Recognition of a cyanobacterial DUF2949 protein by a nanobody

A surface that mixes hydrophobic side chains with acids and amides poses a double problem: a partner must cover the nonpolar groups while leaving the polar ones either paired or in water. The largely helical site on the target, a DUF2949 domain-containing protein from Cyanophyceae, was such a surface. All structures and binding outcomes described here were computational estimates, and none was measured.

Target sequence: MPEPTHLIQFLTDELQVSSNSIALALQHCEQSPNLLPIVLWQYGLINLTELEQTFDWMAASTCVVSNLHYICPS

Starting nanobody (VHH): ELQLVESGGGLVQAGGSLTVSCAASGFTFSDYLMGWSRQAPGKERELVAYISKKGNAIYEDTVKGRFTISRDNAKNTLYLQMNSLKPEDTAMYYCARADPDITGVHYWGQGTQVTVSG

Predicted structure:
């Protein structure tokens, strides 16, 4: 799992999500920071295509960071 | 036209396992991000797990490592394998599909009840 700051960097740098949008969504991530992309999508701050890109990025970051042997669910 | 029908719920002992399924129809299943939510009595609905059309998944922290979301695009079916079940997992489990045109809107099934005793 990437850390929340790395996820936030991806959202701002790659998807051009504004800092204000991220701050708003973070106020509503009561359960888990890993749900931030879903919350952004629920508020209309990213679209479904951008949500899919974020899932792909999170999966790739988890796989790449941890491995001499990558471990991805599939 | 669009239908999401959950099944496979039931009563299970704490520490046990259960798989719930969602049969989808009325849309091209393989093109959609899908997920599971749950709602316990007297509580708000909470997100459990979501899976992209490419099969990449995210999980709510309390279920990570115990639950596995998966999809079978050939059978138009979404799955949630639940292991190491706890009484706190007792809830109605709902299949969800994201609306492609209206951001933040889901279509929900009717739910399947999972009850963990012990």
């Amino acid at each position: 799992m990437p850390e929340p700051t790395h996820l936030i960097q991806f959202l701002t740098d790659e998807l051009q999500v504004s800092s204000n949008s991220i701050a708003l969504a973070l106020q509503h991530c009561e359960q888990s920071p890993n749900l931030l992309p879903i919350v952004l999508w629920q508020y209309g701050l990213i679209n479904l295509t951008e949500l899919e890109q974020t899932f792909d990025w999170m999966a790739a970051s988890t796989c790449v960071v941890s491995n001499l042997h990558y471990i991805c669910p599939s | 036209e669009l239908q999401l029908v959950e099944s496979g719920g039931g009563l299970v002992q704490a520490g046990g396992s259960l798989t719930v399924s969602c049969a989808a129809s009325g849309f091209t299943f393989s093109d959609y991000l899908m997920g599971w939510s749950r709602q316990a009595p007297g509580k708000e609905r909470e997100l459990v797990a979501y899976i992209s059309k490419k099969g990449n998944a995210i999980y709510e922290d309390t279920v990570k490592g115990r639950f596995t979301i998966s999809r079978d695009n050939a059978k138009n079916t979404l799955y949630l394998q639940m292991n190491s079940l706890k009484p706190e997992d007792t809830a109605m489990y709902y299949c969800a599909r994201a609306d492609p045109d209206i951001t933040g809107v889901h279509y929900w099934g009717q739910g399947t009840q999972v009850t963990v005793s012990g």

Residues were numbered sequentially along each chain, not by an antibody scheme. In the starting model, the binder's CDR1 and CDR2 lay against the target helix bearing E52, F55 and D56, its CDR3 gathered around target W41, and its framework reached the target loop near L35. Each step made one mutation in the incumbent, the best design up to that point, and was judged against it.

Step 1. A to P at position 98, in CDR3, ranked better and was carried forward. Proline rested against target W41 and L48, as alanine had, and binder K54 drew closer to target D56. With the partners of position 98 unchanged, the gain may have come from a fuller nonpolar fit against them.

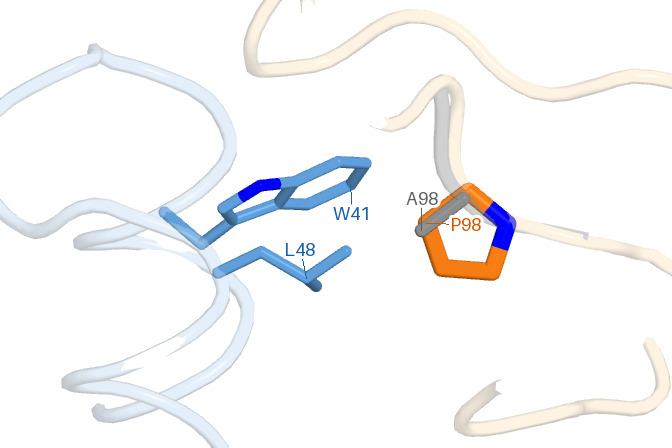
A to P at position 98, with the old side chain gray, the new one orange, and target W41 and L48 blue. Each close-up shows one of several predicted models, with close polar atoms joined by dashes; only those that persist from model to model count as bonds in the text.

Step 2. With N to Y at position 56, in CDR2, the modelled interaction got stronger, and tyrosine joined the incumbent. Asparagine had touched target A59, whereas the ring also reached M58. This wider hydrophobic coverage probably outweighed the packing lost elsewhere, between binder L33 and target E52 and between binder K54 and target D56.

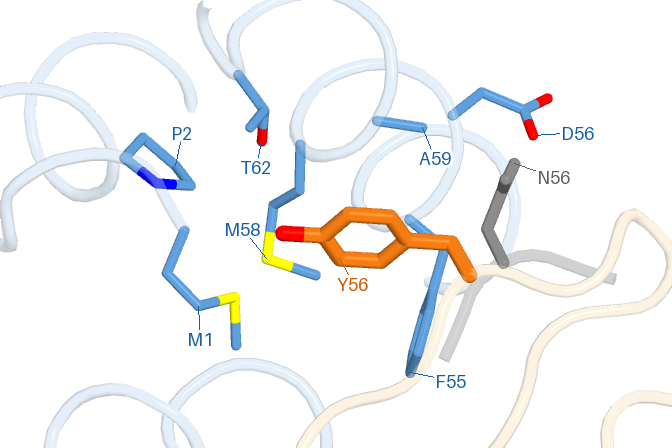
N to Y at position 56, with target residues including F55, M58, A59 and T62.

Step 3. K to R at position 53, in CDR2, was predicted to be neutral, so lysine stayed. Arginine kept the contact with target E52 and added a salt bridge to it. Such ion pairs often do little more than repay the cost of removing water from their charges, which may have been the case here.

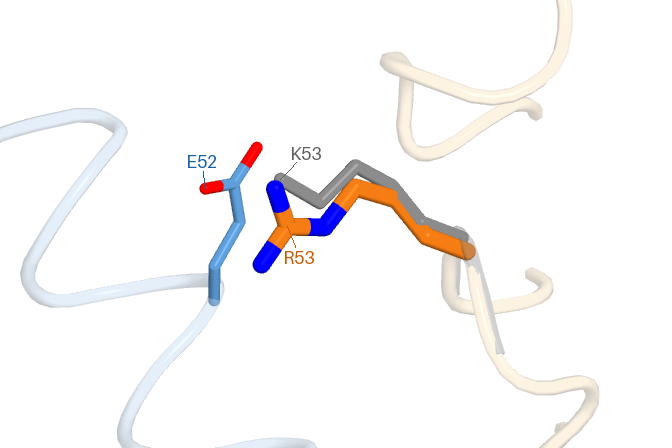
K to R at position 53, beside target E52.

Step 4. Y to H at position 50, in CDR2, left the ranking about the same and was not kept. Both rings leaned on target I38, suggesting that the smaller, more polar one could supply this contact about as well.

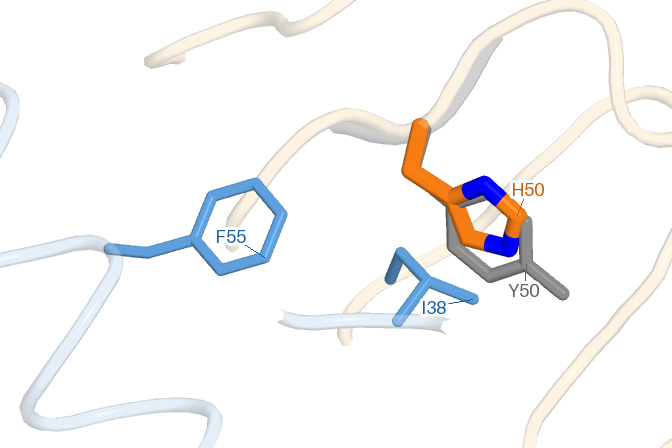
Y to H at position 50, with target I38 and F55.

Step 5. K to N at position 54, in CDR2, ranked level with the incumbent, which was retained. Lysine had formed a salt bridge with target D56, while the shorter, uncharged asparagine only grazed that residue. The ion pair apparently contributed little overall.

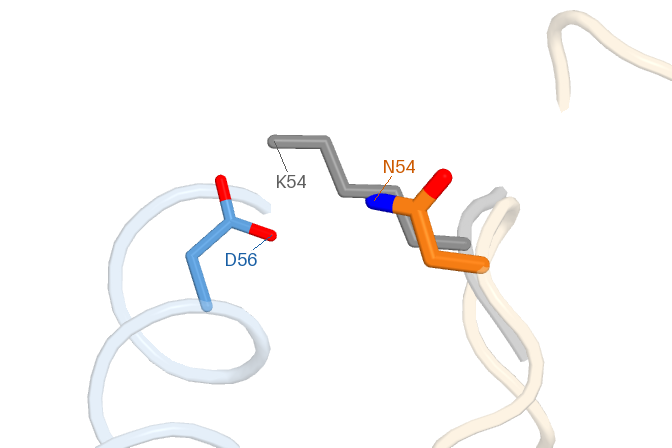
K to N at position 54, near target D56.

Step 6. P to A at position 98, a return to the starting residue, ranked worse, and proline remained. Alanine still met target W41 and L48, and binder L47 and H106 even gained contact with target Q42. The contacts did not explain the loss, but it agreed with step 1.

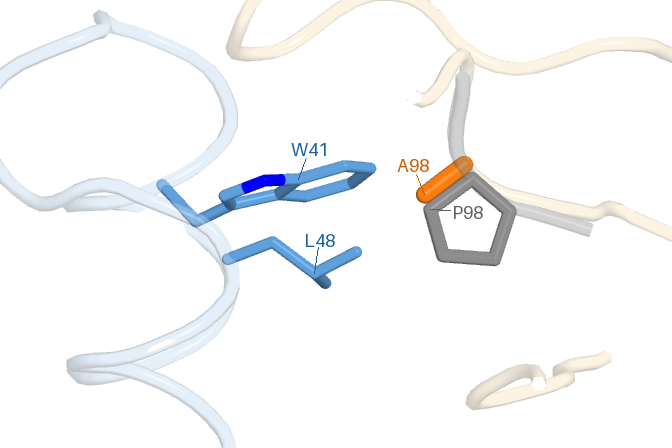
P to A at position 98, with target W41 and L48.

Step 7. P to M at position 98 was predicted to be neutral and was not adopted. Methionine extended beyond target W41 and L48 to I38 and L51, and binder L47 and H106 again met target Q42. The position seemed to favor more nonpolar bulk than alanine offered, with methionine's reach perhaps offset by the cost of ordering a flexible side chain.

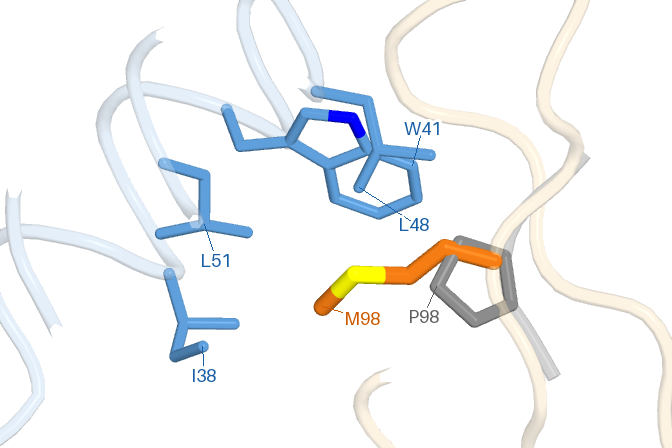
P to M at position 98, among target I38, W41, L48 and L51.

Step 8. H to F at position 106, in CDR3, was predicted to be beneficial and gave a new incumbent. Histidine had lain against target W41 alone; phenylalanine also covered I38 and Q42. Elsewhere, binder L33 gained packing with target I38, and binder K54 with target D56. A wholly nonpolar ring probably suited the tryptophan and isoleucine surface better than an imidazole, whose nitrogens prefer hydrogen-bond partners.

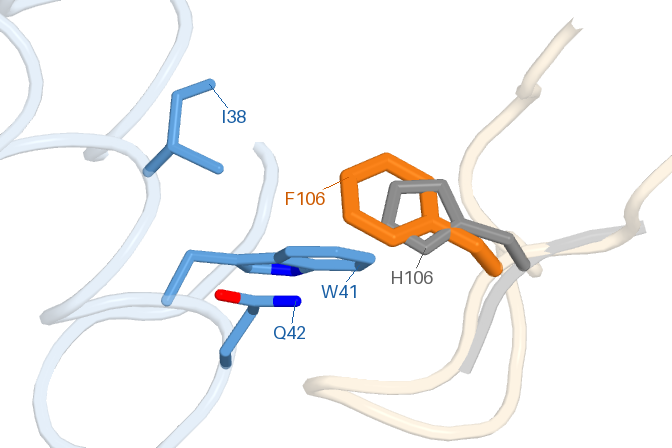
H to F at position 106, with target I38, W41 and Q42.

Step 9. L to R at position 33, in CDR1, ranked far worse and was discarded. Leucine had nestled among target I38, L51 and F55, with a backbone hydrogen bond to E52. The arginine variant could not be placed reliably on the target, so its contacts were unknown. A long, charged side chain was probably incompatible with this hydrophobic patch.

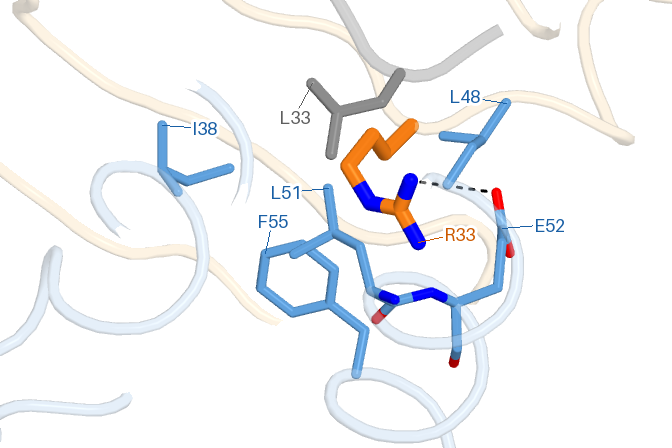
L to R at position 33, with target I38, L48, L51, E52 and F55.

Step 10. K to N at position 54, now in the presence of binder F106, again made no appreciable difference to the ranking. Asparagine gave up both the packing and the salt bridge with target D56, while binder T103 gained contact with target G44. Lysine was kept, although its charge again appeared dispensable.

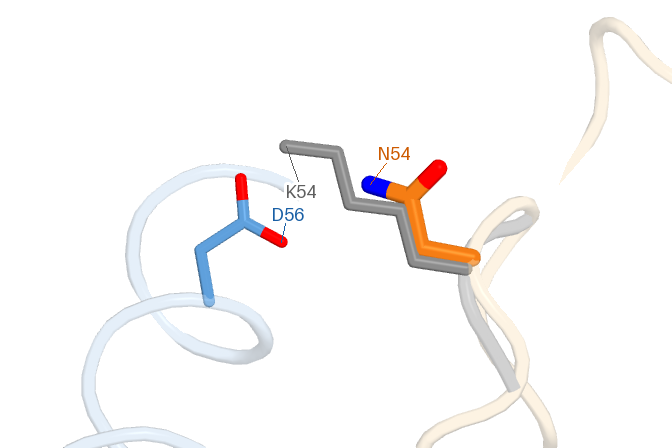
K to N at position 54, beside target D56.

Step 11. After T to I at position 103, in CDR3, the modelled interaction was essentially unchanged, and threonine stayed. Threonine had rested on target W41, whereas isoleucine lay against G44 and N47. The exchange was apparently an even one, perhaps because that loop offered little hydrophobic surface.

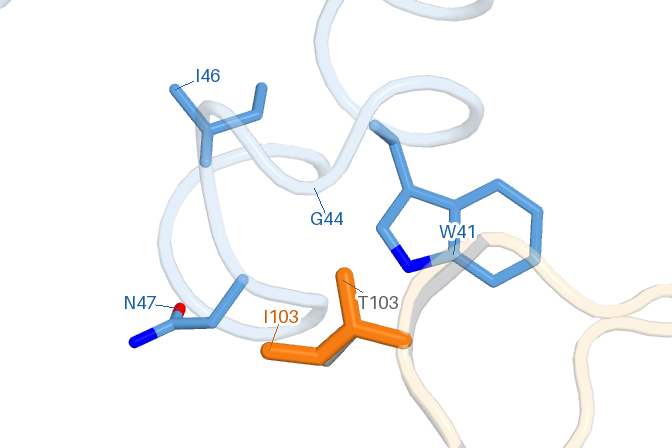
T to I at position 103, with target W41, G44, I46 and N47.

Step 12. I to L at position 58, in CDR2, was predicted to be deleterious, and the incumbent stood. Both isomers touched target M1, F55 and M58, but leucine traded L35 for P37. Since size and hydrophobicity hardly changed, the loss pointed to shape, with isoleucine's branch near the backbone probably fitting this surface more closely.

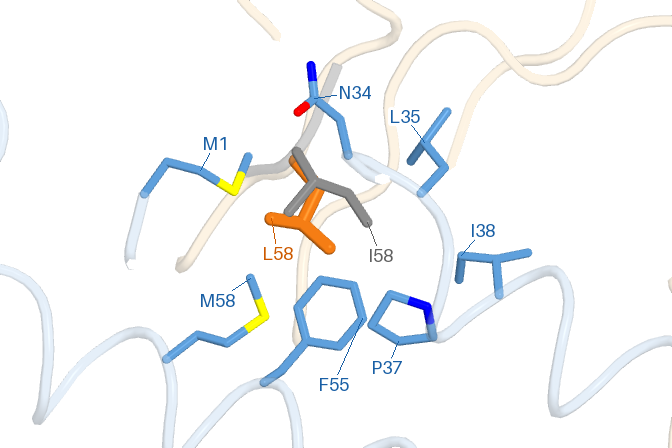
I to L at position 58, with target residues including M1, L35, P37, F55 and M58.

Step 13. S to D at position 52, in CDR2, ranked better and was carried forward. Aspartate kept serine's contact with target F55 but brought a negative charge close to target D56, normally an unfavorable arrangement. Binder Y56 gained packing with target F55 and binder I58 with target I38, while binder K54 lost its packing with target D56. Aspartate's own contacts did not account for the gain, which may have arisen from a better seating of the surrounding loop.

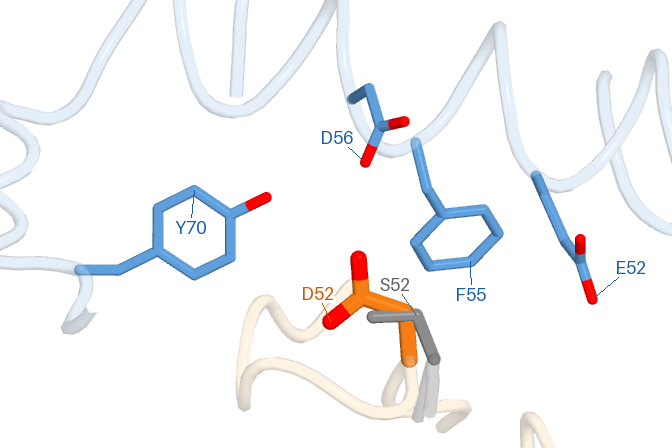
S to D at position 52, with target E52, F55, D56 and Y70.

Step 14. T to I at position 103, repeated in the new incumbent, was again predicted to be neutral and was set aside. Contact shifted from target W41 and G44 to G44 and N47, supporting the inference that this side chain did not need to touch the tryptophan.

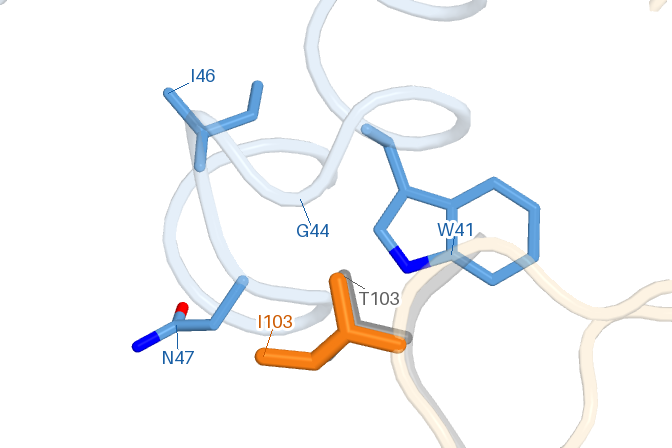
T to I at position 103, near target W41, G44, I46 and N47.

Step 15. With I to F at position 58, the modelled interaction became far weaker, and isoleucine was retained. The ring held on to target F55 and M58 but lost M1, L35 and I38. Binder L33 also parted from target L51, and binder Y56 lost both its contact with target F55 and its hydrogen bond to the backbone of target M1. A new salt bridge from binder K53 to target E52 did not compensate. As with leucine, shape was the likely cause, here with extra bulk that disturbed the neighbors.

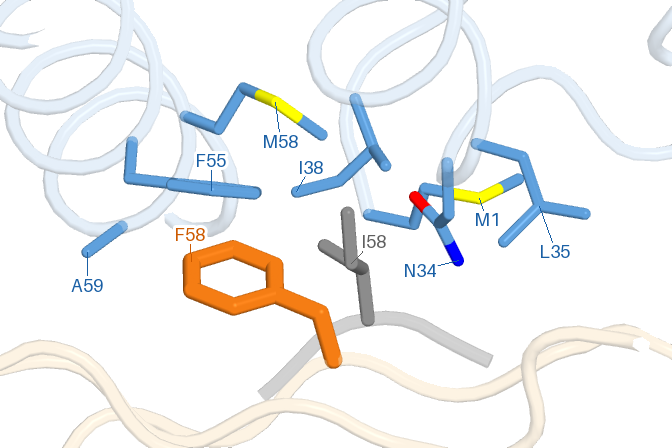
I to F at position 58, with target residues including M1, L35, I38, F55 and M58.

Step 16. I to R at position 102, in CDR3, ranked about the same and was not kept. Either residue only brushed target W41. Unlike position 33, this peripheral site presumably let arginine keep its charge in water.

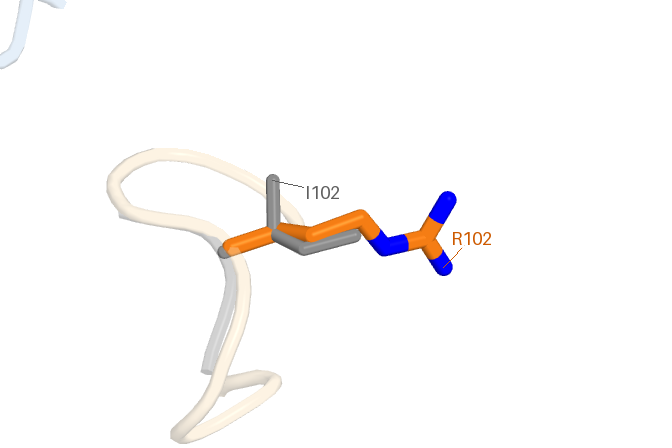
I to R at position 102, with no target residue near enough to be drawn.

Step 17. V to G at position 105, in CDR3, was predicted to be neutral, leaving the incumbent in place. Valine had scarcely reached target W41, whereas glycine made a backbone hydrogen bond to it. Binder K54 exchanged its salt bridge with target D56 for a backbone hydrogen bond with target Y70, and binder L47 and D61 met target Q42 and Q31, respectively. However, binder Y56 lost its hydrogen bond to target M1, and binder T103 left target W41. Gains and losses seemed to cancel.

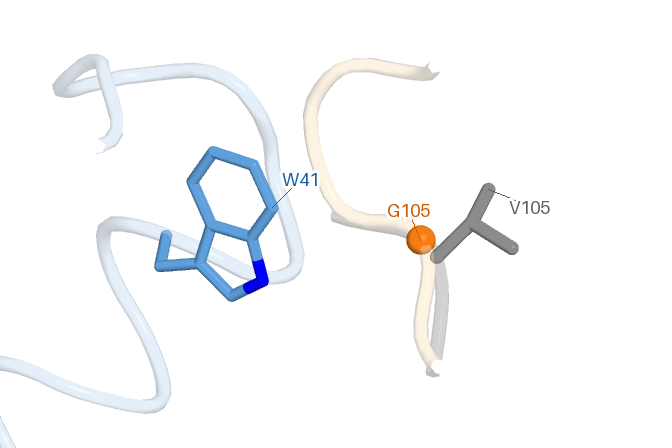
V to G at position 105, beside target W41.

The best design overall was the incumbent established at step 13, carrying D52, Y56, P98 and F106. It ranked far better than the starting nanobody, and its interface was predicted with confidence.

Final sequence: ELQLVESGGGLVQAGGSLTVSCAASGFTFSDYLMGWSRQAPGKERELVAYIDKKGYAIYEDTVKGRFTISRDNAKNTLYLQMNSLKPEDTAMYYCARPDPDITGVFYWGQGTQVTVSG

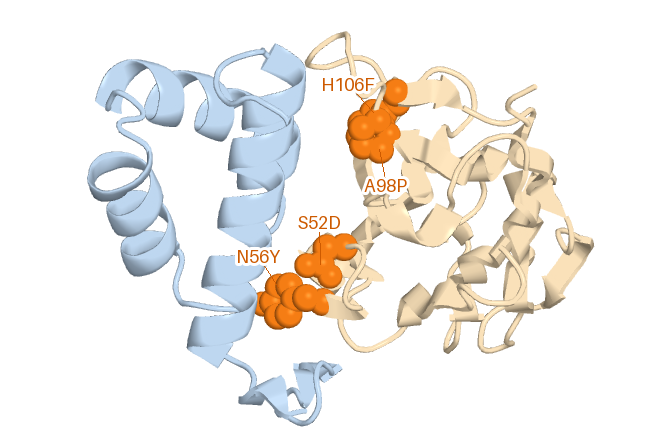
The final complex, with the target pale blue, the binder pale orange and the side chains that differ from the start as orange spheres.

Against this target, the predictions favored well-fitted nonpolar coverage of I38, W41 and F55. On the binder, that meant leucine at position 33, isoleucine specifically at 58, proline or methionine at 98 and phenylalanine at 106, alongside a backbone hydrogen bond from G104 to target W41. They also favored tyrosine at 56, which in the final model spread over target F55, M58, A59, C63, Y70 and C72 and hydrogen-bonded to T62 and the M1 backbone. Aspartate was preferred to serine at binder position 52, for uncertain reasons.

Salt bridges from binder positions 53 and 54 brought little predicted benefit, and positions 50, 102, 103 and 105 tolerated the replacements tried. The changes to avoid, by these predictions, were arginine in the hydrophobic contact at 33, a differently branched or bulkier side chain at 58, and a reduction to alanine at 98.